# Side-chain changes in a minibinder against a Y4mF family antitoxin

The target, from a Bacteroidota Y4mF family antitoxin of a type II toxin-antitoxin system: MDKKALGNSIRERRKFLKITQEDLADIAEVSERTLRSIEKGEANPELDSLLKICEVLGMSIDINVIK

The starting minibinder, 94 residues long: PSPEESRLFARIFYGILDDDDAAVDENADRLAQSIARSTDDEEEAKRIVESLVVDQVEASGINPSPDLAYKLYVASLIIIRRWRRARRAIRAAQ

Here is the predicted structure of the unmutated complex.
């Protein structure tokens, strides 16, 4: 998954849950600017920021061994 | 919760069901501001919102799907964060 695909997944889940970027950023304790950059696929975000956003959205990040 | 708060939450609830983003957003603001005028205690504000959710689900007769349940949970988080903002504005004006 590249940064654009990740950002789109976050944006689509946010829209599905009817959360504005302002509210999501506030709940997740990240800046609104950081969230917008992540959604556009233009960020190289800190892992903590991603985990906080995903937690609010009910999303997980899974790491798998490639066979 | 007050009759006005119950009516505002009903509009949020049916706004979610009807996919009416504007109704959800507008009434979440109104509800958060109303609760902010009635209490400055965040735990009390949380109890009010929890009560509104339980009461509305019961009144609707709808058995919430997992998706609807999660949308209602997120709506409650939003209302409390907007309540915090409303409280800060009230204190700043005093």

The target's site combines nonpolar residues (Phe16, Leu17, Ile19, Ile27 and Leu57) with a basic loop residue, Lys18, and two acidic helix residues, Asp23 and Asp26. The binder meets it mainly through helix 4, while the binder's Asp19 and Asp21 form salt bridges with Lys18. All structures and outcomes here come from computational prediction, not from an assay.

## 1. I78E and R81L

Together, I78E and R81L give a large predicted loss against the starting design. On binder helix 4, Ile78 rests against target Ile19 and Asp23, and Arg81 forms salt bridges with target Asp26 and Glu29. The changed binder cannot be placed reliably. Glutamate probably suits neither a nonpolar neighbour nor an acidic one, but this design does not separate the two changes.

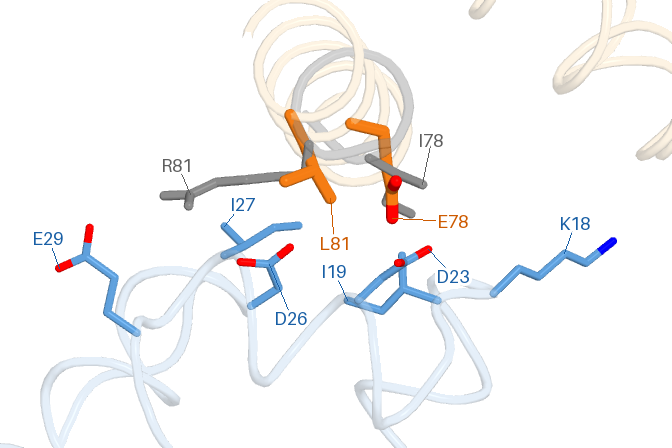
R81L and I78E, with old side chains in gray, new ones in orange, and target residues including Ile19, Asp23 and Asp26 in blue. Here and below, any dashes link polar atoms that lie close in one sampled model; the description keeps to bonds found in a majority of the models.

## 2. Y70N and I78E

The design with Y70N and I78E scores far below the start. Binder Tyr70, also on helix 4, lies against target Leu17, Leu57 and Gly58 and hydrogen-bonds to the backbone of Val56 and Gly58. No dependable complex emerges. Asparagine seems too small to replace the ring, although Glu78 could account for the loss.

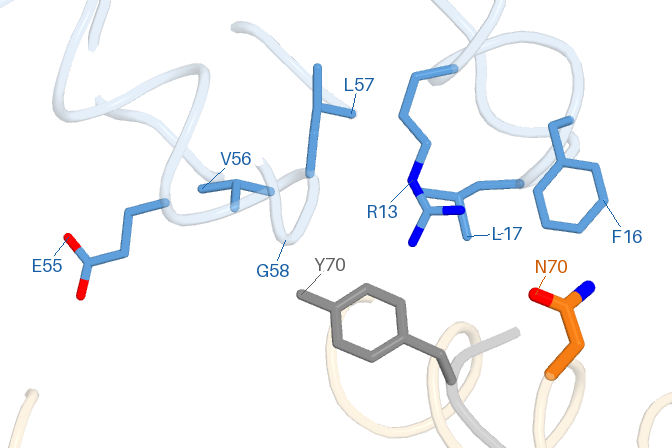
Y70N beside target Leu17, Val56, Leu57 and Gly58.

## 3. D25N and R82K

Combining D25N with R82K is predicted to be harmful. Both binder positions face target Asp23: Asp25 on helix 2 brings a like charge close, while Arg82 on helix 4 makes a salt bridge. The changes remove the like charge and keep the opposite one, so charge alone does not explain the loss, and the new binding geometry is uncertain.

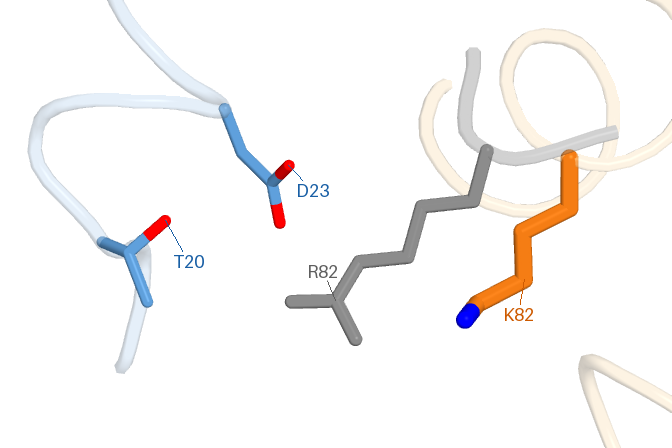
R82K near target Thr20 and Asp23.

## 4. Y70L and R85H

With Y70L and R85H, predicted affinity falls. Leucine lacks the hydroxyl that binder Tyr70 offers the target backbone, and mostly neutral histidine is unlikely to keep binder Arg85's salt bridges to target Asp23 and Asp26. Either could matter, and there is no trustworthy model of the new contacts.

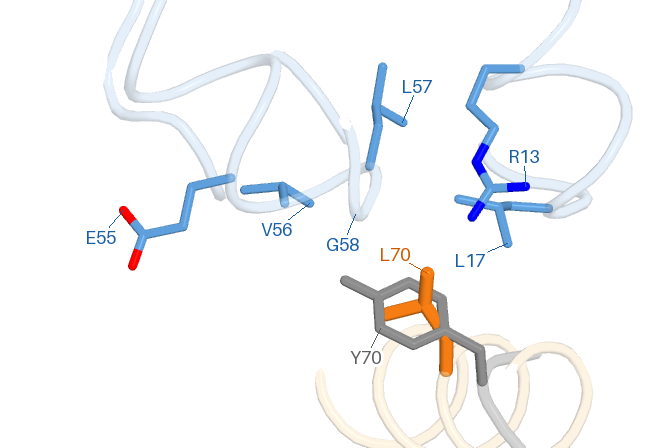
Y70L with target Leu17, Val56, Leu57 and Gly58.

## 5. I78V

I78V alone brings a large predicted gain and becomes the best design so far. Binder Val78 touches target Ile19 and Asp23 just as isoleucine does, so the contacts do not explain the gain. Perhaps a side chain that is one carbon smaller, yet still nonpolar, lets the helix settle more comfortably.

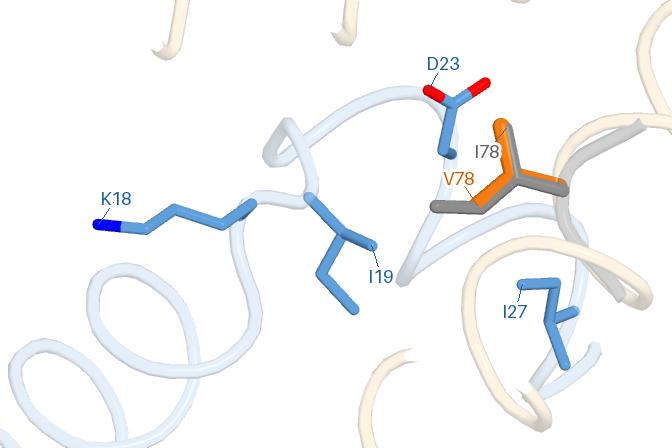
I78V next to target Ile19 and Asp23.

## 6. Y70I

Added to the Val78 design, Y70I is strongly disfavored by the calculation. Before the change, binder Tyr70 hydrogen-bonds to the backbone of target Glu55, Val56 and Gly58; afterwards, the binder has no reliable placement. This single change suggests that being nonpolar is not enough here, and that tyrosine's ring, reach or hydroxyl matters.

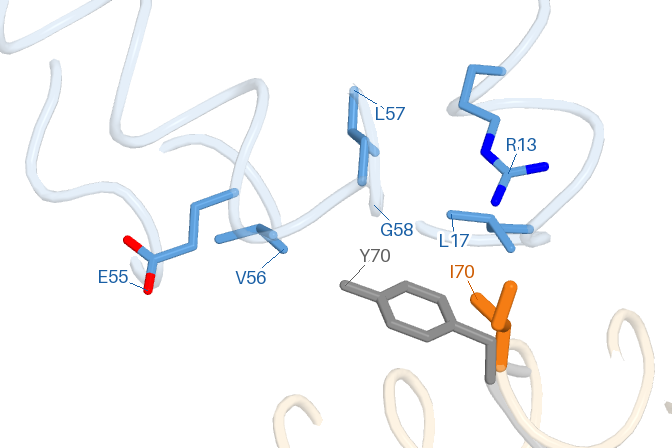
Y70I near target Leu17 and the stretch from Glu55 to Gly58.

## 7. D67W and R81M

D67W with R81M is predicted to be very harmful. Tryptophan adds bulk where binder Asp67, on helix 4, meets target Phe16, and methionine cannot make binder Arg81's salt bridges to target Asp26 and Glu29. The resulting complex is too uncertain to show which change is responsible.

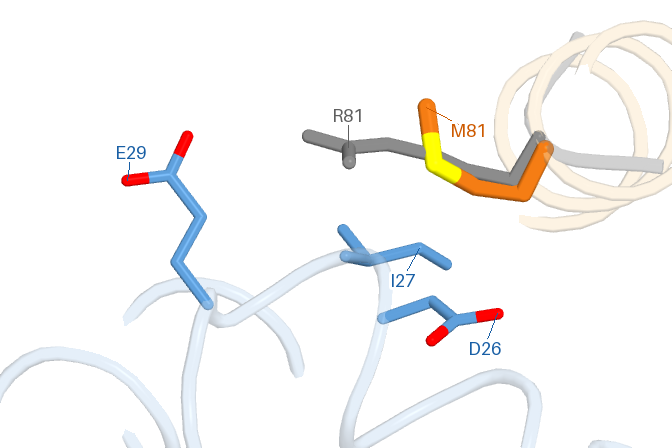
R81M facing target Asp26, Ile27 and Glu29.

## 8. D67R

On its own, D67R makes predicted affinity fall sharply. Binder Asp67's only steady partner is target Phe16, and the arginine version yields no convincing arrangement. That contact does not explain so large an effect, though the position may need a short side chain or a negative charge.

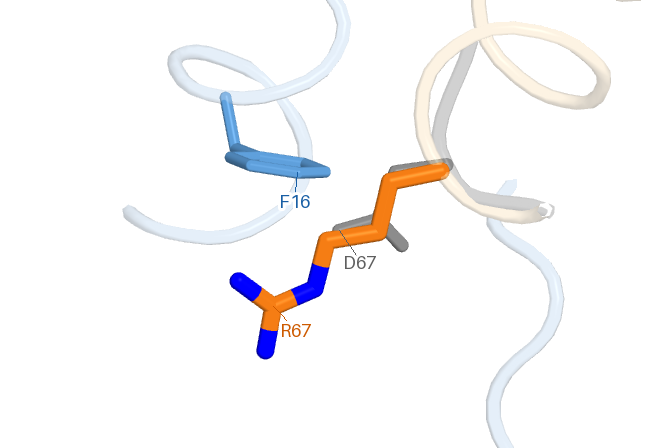
D67R beside target Phe16.

## 9. I16L and R81S

The pair I16L and R81S scores above the best design so far, and both are carried forward with Val78. On binder helix 1, Leu16 reaches target Lys18, whereas isoleucine has no lasting target contact. Binder Ser81 gives up arginine's salt bridges but still touches target Ile27. Binder Asp19 and Val74 also gain packing against target Lys18 and Leu17, respectively. The added packing may outweigh the lost bridges, but neither change can be credited alone.

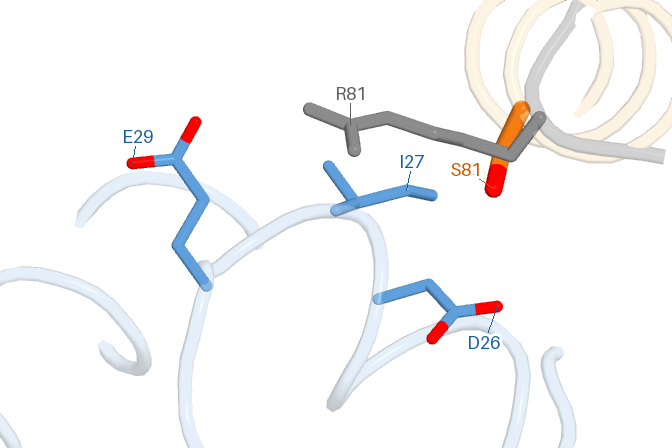
R81S with target Asp26, Ile27 and Glu29.

## 10. D25N

By itself, D25N is predicted to be harmless, scoring about the same, and is not kept. Binder Asn25 removes the like charge near target Asp23 and only grazes target Thr20, while binder Ser81 gains a hydrogen bond to target Asp26. Relieving that repulsion apparently counts for little here.

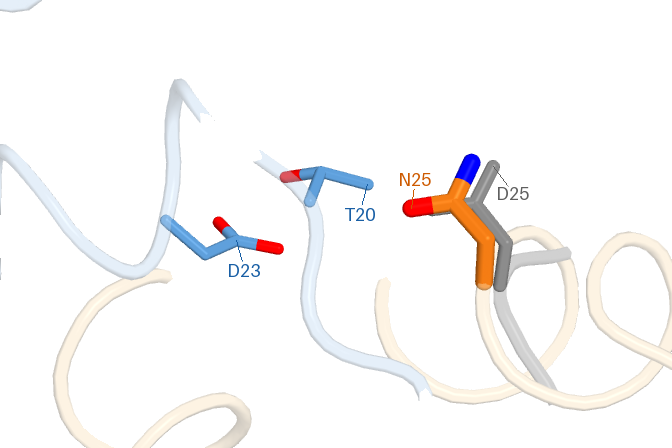
D25N near target Thr20 and Asp23.

## 11. L16E and V78E

L16E plus V78E produces a large predicted loss. Binder Leu16 had rested on target Lys18, and Val78 on target Ile19 and Asp23; now no binding mode is credible. Every design with Glu78 has fared badly, consistent with repulsion from Asp23 or the cost of burying a charge, though each carries a second change.

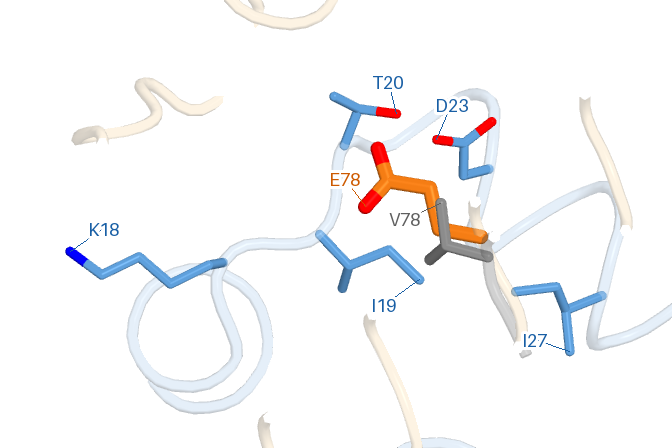
V78E among target Lys18, Ile19, Asp23 and Ile27.

## 12. V57L and E58R

V57L and E58R leave predicted affinity essentially unchanged and are not carried forward. Both positions lie on binder helix 3, with no persistent target contact before or after, which probably explains why even a charge reversal is tolerated.

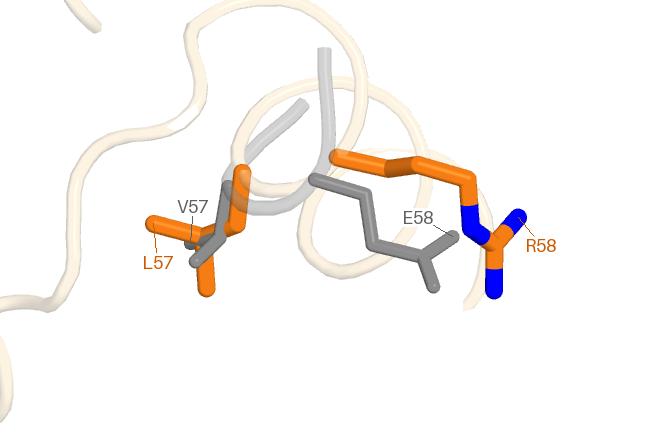
V57L and E58R, with no target residue close enough to draw.

## 13. D19Q and D67Y

The calculation strongly disfavors D19Q with D67Y. In a binder loop, Asp19 packs and pairs charges with target Lys18, which neutral Gln19 scarcely reaches. Binder Tyr67 still contacts target Phe16. The lost salt bridge is a plausible cause, but so is replacing Asp67, given design 8.

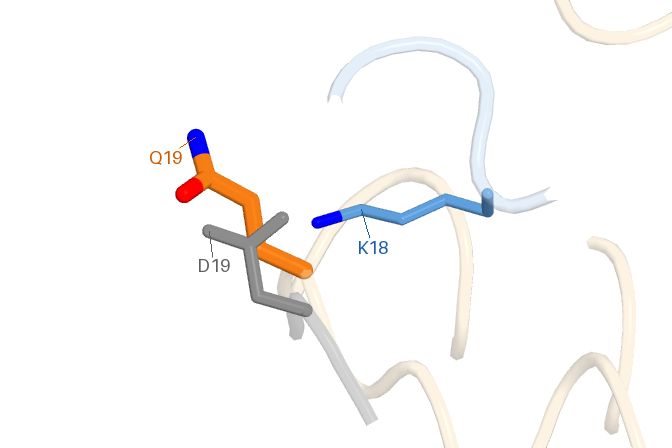
D19Q beside target Lys18.

## 14. L77R and S81Y

With L77R and S81Y, the design scores about level with the best design so far, which stands. On binder helix 4, Arg77 keeps leucine's contact with target Ile27 and adds a salt bridge to target Glu55, while Tyr81 covers target Asp26 as well as Ile27. Binder Val24 gains contact with target Lys18, but binder Val74 loses target Leu17. New contacts need not add up to a predicted gain.

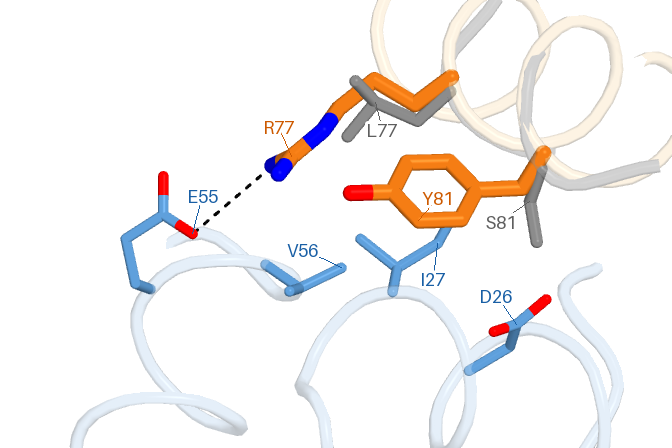
L77R and S81Y with target Asp26, Ile27, Glu55 and Val56.

## 15. V78R

V78R is a large predicted loss. Binder Arg78 retains valine's contacts with target Ile19 and Asp23, adding a salt bridge to Asp23 and a hydrogen bond to the backbone of target Lys18. Meanwhile, binder Asp21 stops packing against Lys18. Fitting a long, charged side chain into a seemingly tight space probably costs more than the new bonds return.

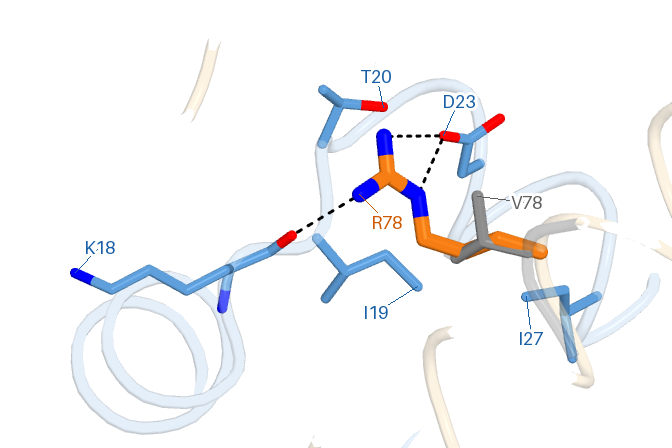
V78R next to target Lys18, Ile19 and Asp23.

## 16. D25N and R82H

D25N together with R82H is predicted to be helpful, and both join the best design so far. Binder His82 trades arginine's salt bridge with target Asp23 for packing and a hydrogen bond. Binder Asn25 hydrogen-bonds to the backbone of target Lys18, and binder Ser81 to target Asp26, although binder Asp21 loses its packing against Lys18. Since D25N alone is neutral in design 10, the gain appears to need His82, possibly in cooperation with Asn25.

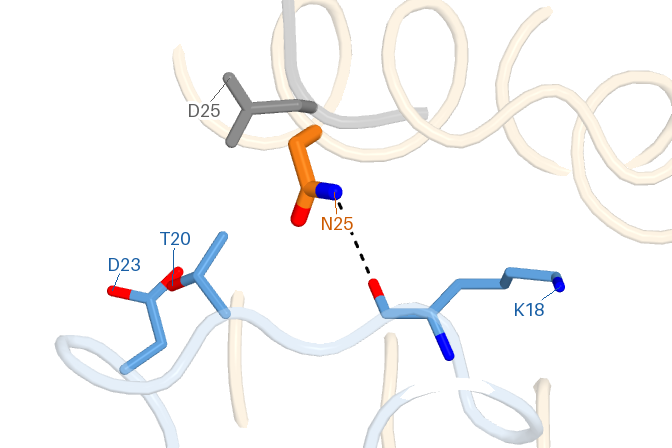
D25N with target Lys18, Thr20 and Asp23.

## 17. Y70D and H82N

Y70D and H82N send predicted affinity steeply down. Binder Asp70 finds a salt bridge with target Arg13 but forfeits tyrosine's packing and backbone hydrogen bonds. Binder Asn82 only brushes target Asp23, and binder Asn25 loses its bond to target Lys18. Design 6 makes the missing tyrosine a likely contributor, though both changes may count.

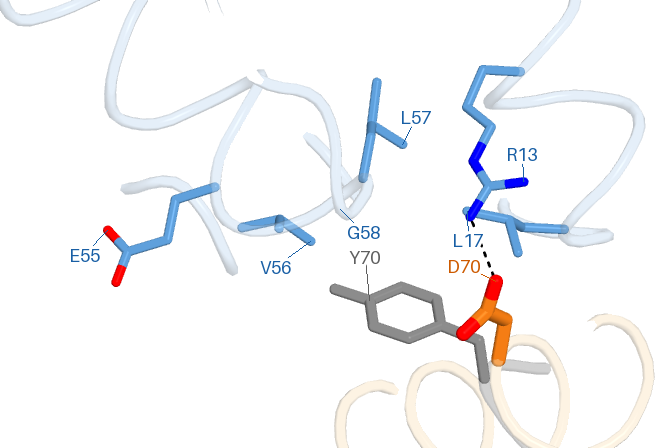
Y70D near target Arg13, Leu17, Leu57 and Gly58.

## What this target wants from a binder

Design 16 is the best overall. With I16L, D25N, I78V, R81S and R82H, it scores far above the start and has a confidently predicted interface.

Its sequence: PSPEESRLFARIFYGLLDDDDAAVNENADRLAQSIARSTDDEEEAKRIVESLVVDQVEASGINPSPDLAYKLYVASLVIISHWRRARRAIRAAQ

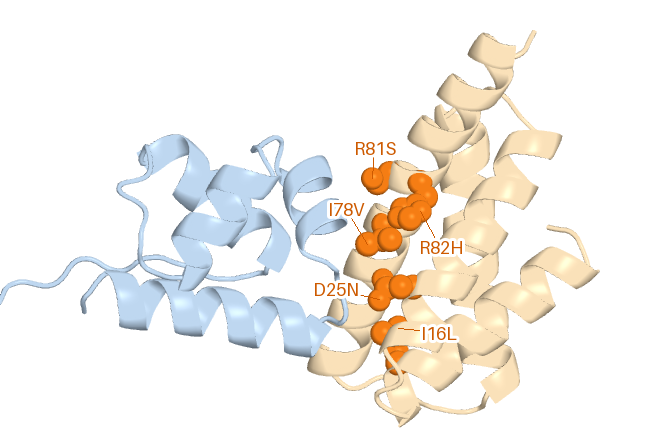
The final complex, with the target pale blue, the binder pale orange and side chains that differ from the start as orange spheres.

The predictions favor a binder whose helix 4 covers the target's nonpolar patch. Tyrosine suits binder position 70, where it packs and hydrogen-bonds to the target backbone, and a small nonpolar side chain suits position 78, where valine is the best tried. Binder Asp67 is worth keeping against target Phe16. Binder Lys71 and Val74 add packing but are never varied.

Around this core, the calculation favors surrounding target Lys18 with binder Leu16, Asp19, Asp21 and Asn25, and meeting target Asp23 and Asp26 with binder Ser81, His82 and Arg85. Support for these comes mostly from paired changes or modelled contacts. Binder positions 77 and 81 appear more tolerant.

The predictions argue against replacing Tyr70, putting a large side chain at position 67, or putting a charged one at position 78, even when the change creates a salt bridge.